Designing a minibinder against a MerR family regulator

A tyrosine, surrounded on its helix by charged side chains, stands out on the surface of this target, a MerR family transcriptional regulator from Eubacteriales. The binder has 91 residues. Every structure and every effect on binding here is a computer prediction, and none is measured.

Target sequence: MYKIGQFSILCRTPIKTLRYYDEINLLKPEKVDECTNYRLYTTNQLIQIHYINSLRQIGFSIKDIKSIMSGHDVGLILNSKKSELQKELIEINNKLSKLNFILDEKEEKVLMEYQAVIKNTPECIVYSKKMILPNGSSP

Starting binder: MSVEELLEEVARREGRRLLAANKEILKDVDEDSNEFVDRLLEVLDALVEEGMAEIIARSGPSPEQYDALDDRAFSLMFRYAQKLAEEEEEQ

Modelled complex:
Amino acid sequence: MYKIGQFSILCRTPIKTLRYYDEINLLKPEKVDECTNYRLYTTNQLIQIHYINSLRQIGFSIKDIKSIMSGHDVGLILNSKKSELQKELIEINNKLSKLNFILDEKEEKVLMEYQAVIKNTPECIVYSKKMILPNGSSP
Amino acid sequence: MSVEELLEEVARREGRRLLAANKEILKDVDEDSNEFVDRLLEVLDALVEEGMAEIIARSGPSPEQYDALDDRAFSLMFRYAQKLAEEEEEQ
Repeated sequence: MYKIGQFSILCRTPIKTLRYYDEINLLKPEKVDECTNYRLYTTNQLIQIHYINSLRQIGFSIKDIKSIMSGHDVGLILNSKKSELQKELIEINNKLSKLNFILDEKEEKVLMEYQAVIKNTPECIVYSKKMILPNGSSP
Repeated sequence: MSVEELLEEVARREGRRLLAANKEILKDVDEDSNEFVDRLLEVLDALVEEGMAEIIARSGPSPEQYDALDDRAFSLMFRYAQKLAEEEEEQ
């Protein structure tokens, strides 16, 4: 069995997080030493905390993690999260498409300005100056 | 003042601060979210650290007692915050 400090190192979970999981009944120590009040964890609980940490990394709520760990509505909860993440992916792709369109318009505008400069080389500049205000310092 | 009396005084005071922080976080963040848990634990860790520094300075417990006192301070702060929250809901 491991004290909370040793368990924290082994599962790479802060002691404060393990205390919180005990207080909310998400992961309780196997026993509490009657003399010292030390929390004691088992090697099997390393498997449980690894699973909890993985679920948190995916973005499950503590409420949903409790239900998963107790075997309640597991398939429903997992599939609901999958659908949620798929919707977020679609929204992100839509934002990227809009940004790419803006970037393409900016490149097109730069190219058009470059083409205008080429036409206004010394011969084209004399030609354009007859028709347009000189913009030595204006946009 | 005994270590026990100081511990309860500190935990009661910091439990009020924890409840206040909980309410502030809930203005922006869903109670069921991972962000809520992470932000609440950051506050709680800071409050326990402050409380332990005060207990050590004022009562001078032996180093062998630090882990047990720290663990108990954490639990008492959390439970006082819960008790205060329940009392507010009953009003």

Each candidate mutates the running best and is compared with it. The starting binder fills that role first, although it has no reliable modelled position on the target.

1. Problem: N34T and D45W alter the binder's second helix, and F78Q its third. None of the old residues has a known partner. What happens to predicted affinity? Solution: It decreases. The candidate cannot be placed reliably either, so there are no contacts to explain the result.

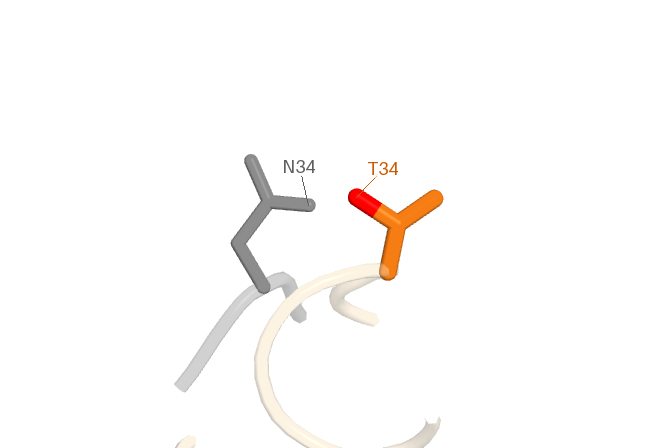
N34T, with the old binder laid onto the new pose and no target residue near enough to draw; close-ups show old side chains gray, new ones orange and target residues blue. Throughout, dashed lines are the polar contacts of just the one model drawn; some don't hold up in repeat predictions, and the text doesn't count them.

2. Problem: L41I exchanges a second-helix leucine, its contacts unknown, for its isomer. Does branching position matter? Solution: Predicted affinity increases, and this becomes the running best. The binder now docks convincingly, with I41 against the target's K16, T17 and Y20. Isoleucine's shape probably suits the nonpolar parts of these side chains.

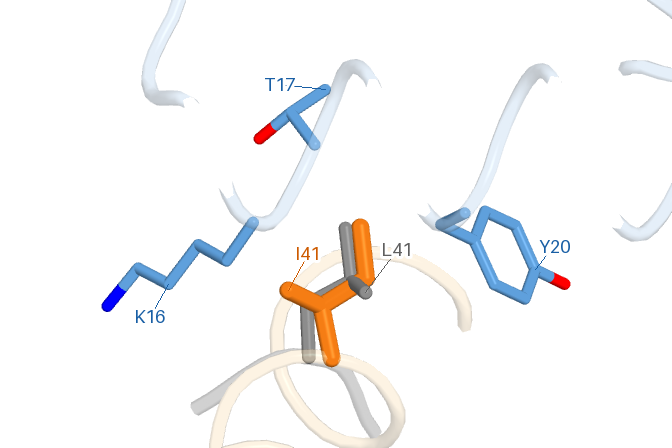
L41I with target residues K16, T17 and Y20.

3. Problem: The binder's D71, in the third helix, forms salt bridges with the target's R19 and R39. What does D71T do? Solution: The candidate scores below the running best, and its placement becomes uncertain. Neutral threonine presumably cannot replace a negative charge between arginines.

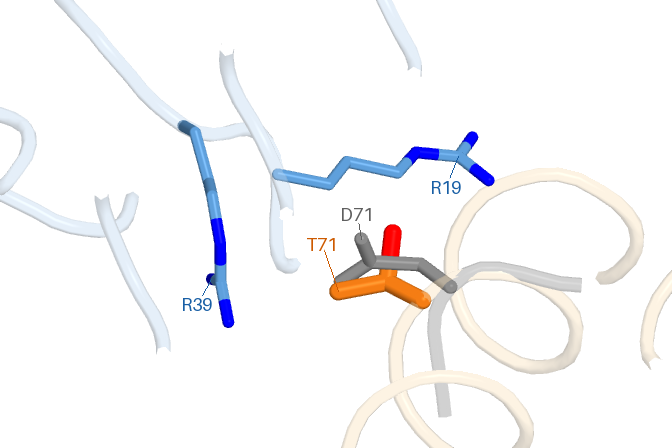
D71T with target residues R19 and R39.

4. Problem: The binder's A68, early in the third helix, has no consistent partner. How does A68P fare? Solution: Predicted affinity decreases, and no dependable pose remains. Proline restricts the backbone, which may be awkward in this particular sequence, but the contacts offer no explanation.

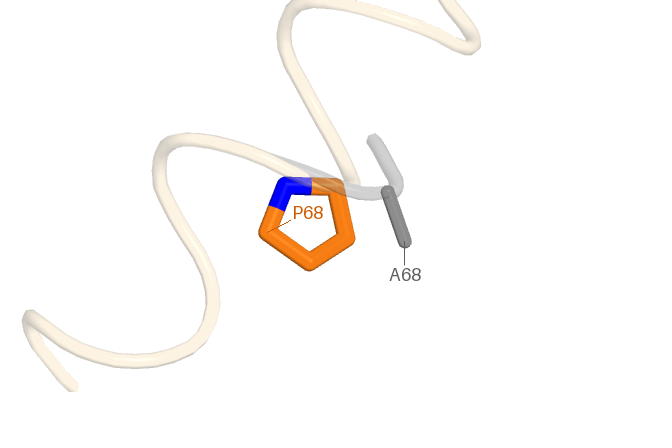
A68P, with no target residue near enough to draw.

5. Problem: N34Q, V37W and I41D all fall in the second helix. N34 hydrogen-bonds to the target's R56, V37 lies against Y20, R56 and I62, and I41 against K16, T17 and Y20. What follows? Solution: Predicted affinity decreases sharply, and docking becomes unreliable. Tryptophan may crowd the site and aspartate may bury a charge, though the mutations cannot be judged separately.

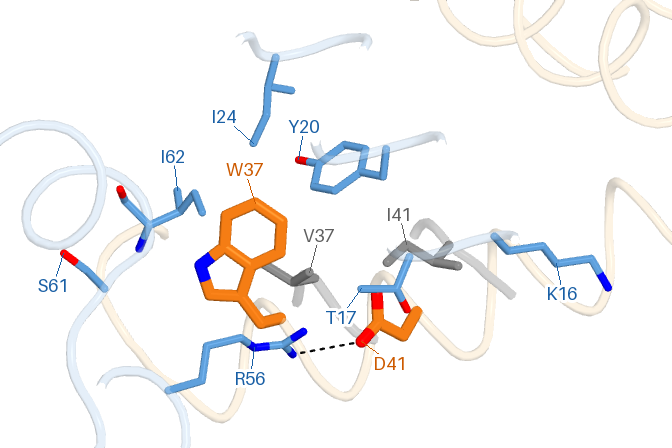
V37W and I41D with target residues including K16, T17, Y20, R56 and I62.

6. Problem: The binder's loop residue D32 rests against the target's S61. Does removing its charge with D32N matter? Solution: Predicted affinity is about unchanged, and the running best stands. N32 also touches S61, suggesting that this contact needs no charge.

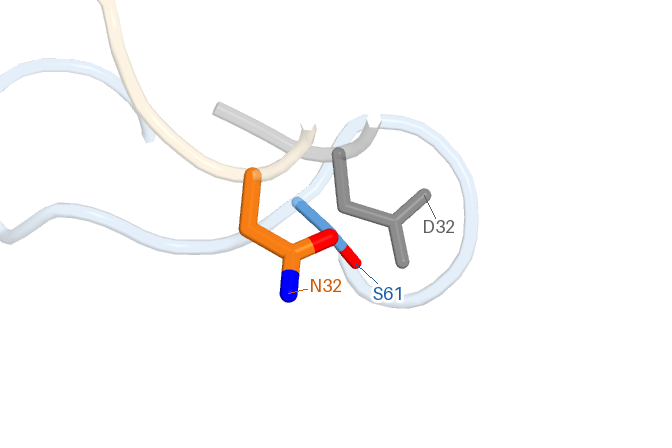
D32N with target residue S61.

7. Problem: In the second helix, D38 pairs with the target's R56, I41 meets K16, T17 and Y20, and E42 pairs with K16. What do D38Q, I41H and E42D do together? Solution: The candidate scores far below the running best and has no trustworthy placement. A lost charge, a polar ring in a nonpolar spot and a shorter acid could each contribute.

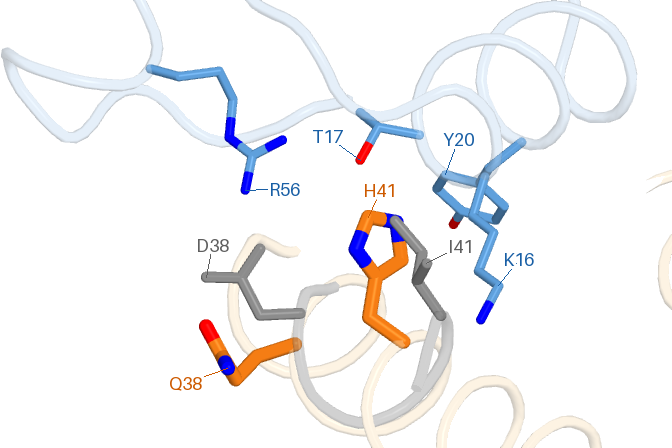
I41H and D38Q with target residues K16, T17, Y20 and R56.

8. Problem: G15A alters the first helix, while D67E and D70E lengthen acids in the third. Only D70 has a steady partner, in a salt bridge with the target's R19. How does the combination compare? Solution: Predicted affinity increases greatly, and all three mutations carry forward. E67 reaches the target's I4 and Y38, E70 keeps the bridge, and A15 makes no lasting contact. The binder's E64 gains a backbone hydrogen bond to Y38, A68 meets N37, and D71 packs against R39, while D32, V37 and F78 let go of S61, R56 and I24 respectively. Longer reach and alanine's helix preference may both help, but neither is isolated.

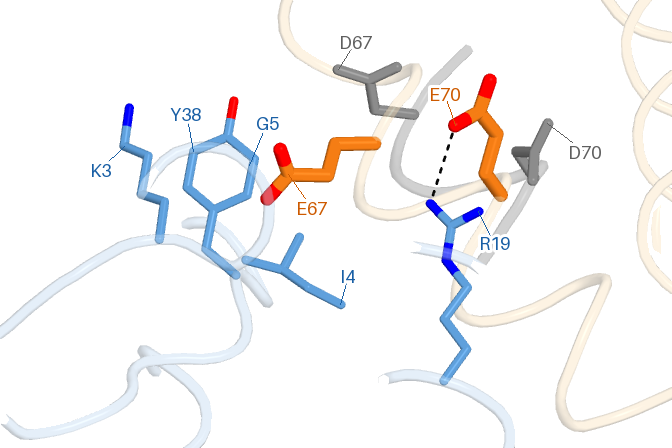
D67E and D70E with target residues including I4, R19 and Y38.

9. Problem: The binder's E42 pairs with the target's K16, F74 lies across R19, Y20 and E23, and R79 pairs with E23. What comes of E42A, F74L and R79K? Solution: A large decrease in predicted affinity, with a shifted pose. Both salt bridges vanish, and L74 touches only R19. The binder gains contacts around R56 and I62 but loses others at I4, N37 and Y38. The combined losses probably loosen its hold.

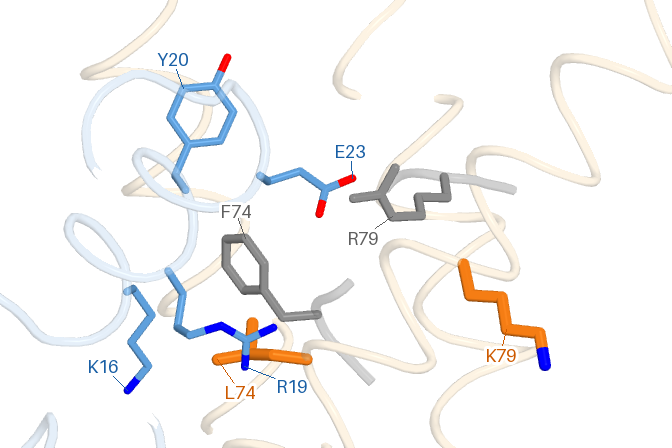
F74L and R79K with target residues K16, R19, Y20 and E23.

10. Problem: F78, in the binder's third helix, sits against the target's Y20 and E23. What is the effect of F78M? Solution: The candidate scores below the running best. M78 keeps those partners and V37 regains R56, but binder residues 64, 67 and 68 lose contacts with Y38, I4 and N37. A rigid ring may seat the helix better than a flexible chain.

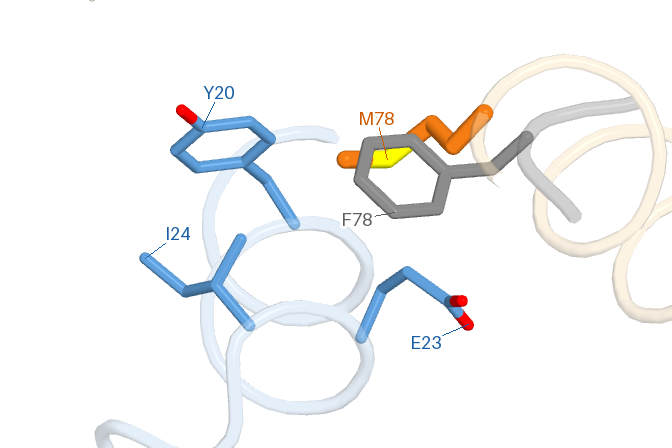
F78M with target residues Y20, E23 and I24.

11. Problem: The binder's I41 touches the target's K16, T17 and Y20, D71 bridges R19 and R39, and F74 covers R19, Y20 and E23. How do I41T, D71T and F74Y fare? Solution: Predicted affinity decreases steeply, leaving no credible pose. D71T is unfavorable alone in candidate 3, and added hydroxyls at the packing positions may compound the loss.

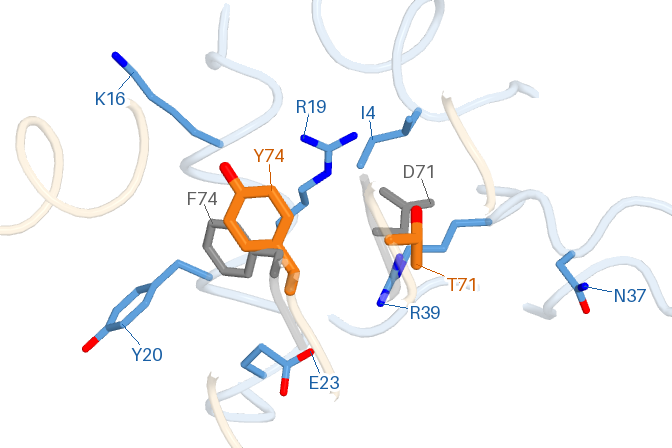
F74Y and D71T, laid onto the earlier design's pose, with target residues including R19, Y20, E23 and R39.

12. Problem: The binder's E42 pairs with the target's K16, E67 touches I4 and Y38, and F78 touches Y20 and E23. Where do E42D, E67K and F78L leave the design? Solution: It scores far below the running best. D42 and L78 keep their partners, but K67 retains only Y38, and neighboring contacts with N37, Y38 and R39 disappear. Reversing a charge near the target's arginines and removing the ring are both plausible causes.

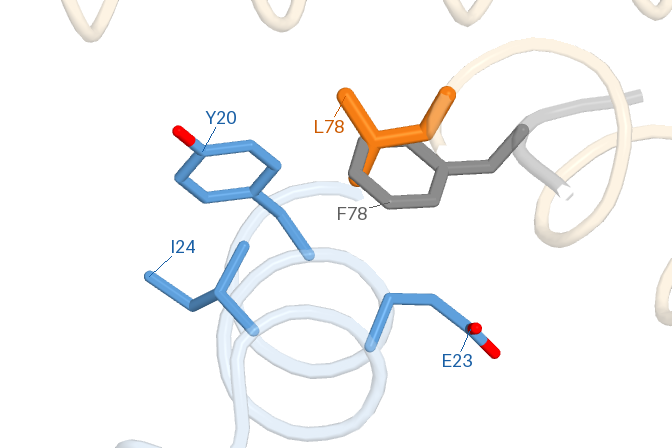
F78L with target residues Y20, E23 and I24.

13. Problem: Q82, late in the binder's third helix, has no regular target contact. Does Q82K alter anything? Solution: The candidate scores about level and is not kept. A68 slips off the target's N37, while K82 finds no partner, probably because it lies outside the interface.

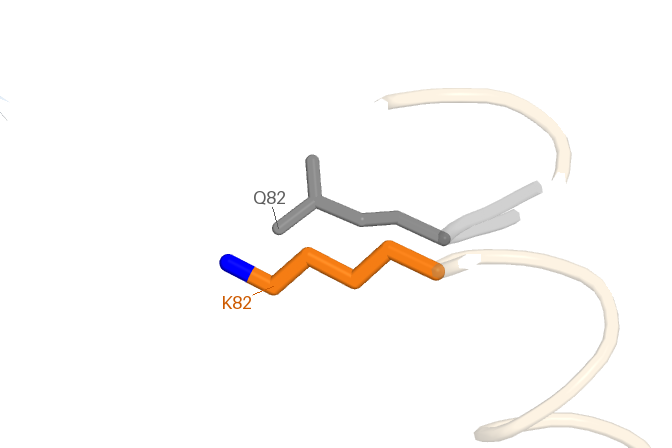
Q82K, with no target residue near enough to draw.

14. Problem: The binder's A68 now touches the target's N37. What does the much larger side chain of A68Y do? Solution: Predicted affinity barely moves, so alanine stays. Y68 also touches N37, and the binder's N34 gains a backbone hydrogen bond to R56. There seems to be room here, but little reward for bulk.

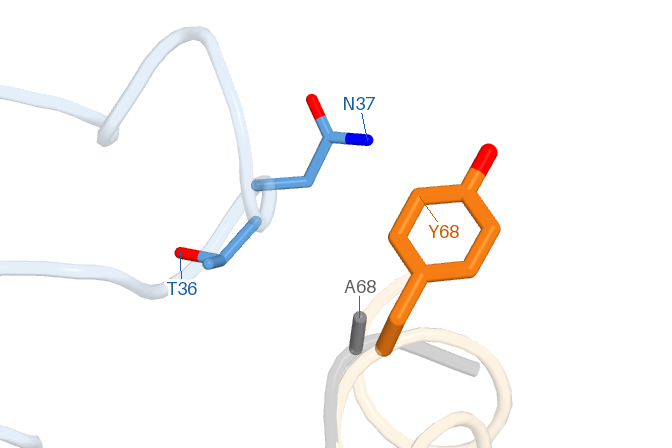
A68Y with target residues T36 and N37.

15. Problem: The binder's E42 forms a salt bridge with the target's K16. What does E42A do on its own? Solution: Predicted affinity decreases. A42 has no steady partner, and A68 leaves N37, although F78 picks up I24. Losing the charge pair is the likely cost, and may explain part of candidate 9.

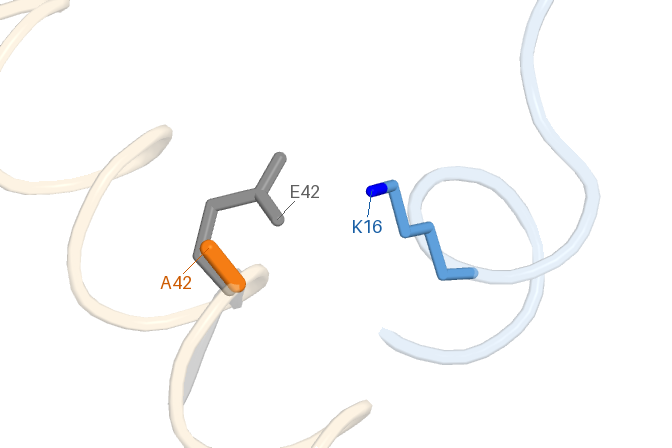
E42A with target residue K16.

16. Problem: N34, in the binder's second helix, hydrogen-bonds to the target's R56. How does N34R compare? Solution: It scores far below the running best, and the binder's position is no longer well defined. A long, positive side chain probably crowds or repels R56, whereas asparagine can accept a hydrogen bond from it.

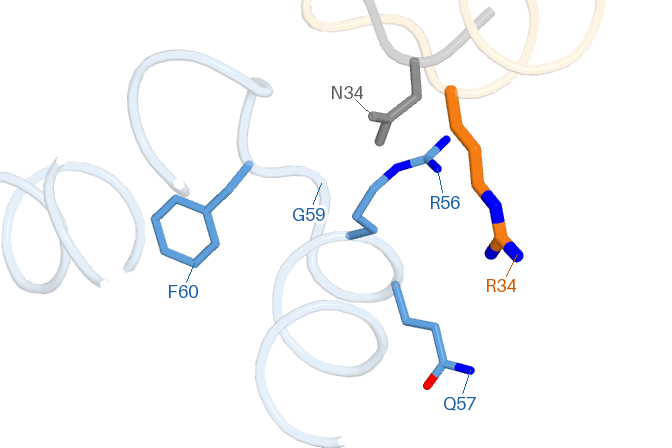
N34R with target residues R56, Q57, G59 and F60.

17. Problem: The binder's R79 forms a salt bridge with the target's E23. What changes with R79H? Solution: Predicted affinity holds about steady, and arginine remains. H79 hydrogen-bonds to E23, while F78 gains I24 and A68 loses N37. A polar link may suffice without a full charge.

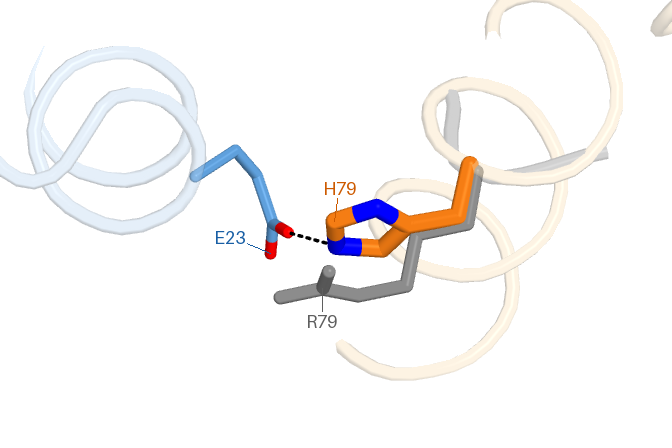
R79H with target residue E23.

18. Problem: A68P returns, in a binder that now carries A15, E67 and E70 and whose A68 touches the target's N37. What does it do here? Solution: Predicted affinity increases, making this the running best. P68 lies against both N37 and Y38. Unlike in candidate 4, this part of the helix already meets the target's strand, which may let the proline ring add useful packing.

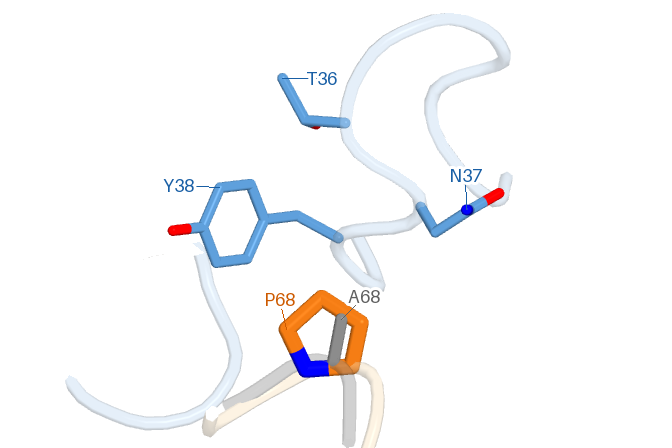
A68P with target residues T36, N37 and Y38.

Candidate 18 is the best overall. With G15A, L41I, D67E, A68P and D70E, it scores far above the start and has a confidently modelled interface.

Final binder: MSVEELLEEVARREARRLLAANKEILKDVDEDSNEFVDRLIEVLDALVEEGMAEIIARSGPSPEQYEPLEDRAFSLMFRYAQKLAEEEEEQ

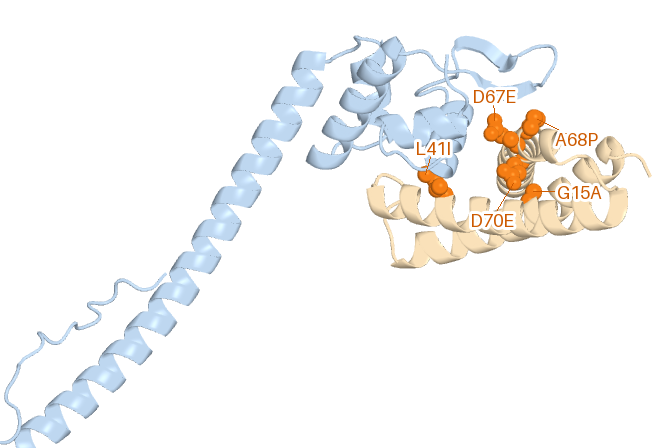
The final complex, with the target pale blue, the binder pale orange and side chains that differ from the start as orange spheres.

The predictions favor nonpolar packing around the target's Y20, supplied by the binder's V37, I41, F74 and F78. Single mutations support isoleucine over leucine at 41 and phenylalanine over methionine at 78; positions 37 and 74 change only alongside others.

Around that patch, they favor acids facing the target's positive residues: binder E42 at K16, D38 at R56, E70 at R19, and D71 at both R19 and R39. The evidence is most direct for E42 and D71. The binder's N34 hydrogen-bonds to R56, while S75 and either arginine or histidine at 79 offer polar partners to E23. Near the target's N37 and Y38, the predictions favor E67 with P68, though proline helps only in the sequence carrying candidate 8's mutations.

They disfavor removing the acids at binder positions 42 and 71, placing arginine at 34, and combinations that make 41 polar or remove the ring at 74 or 78.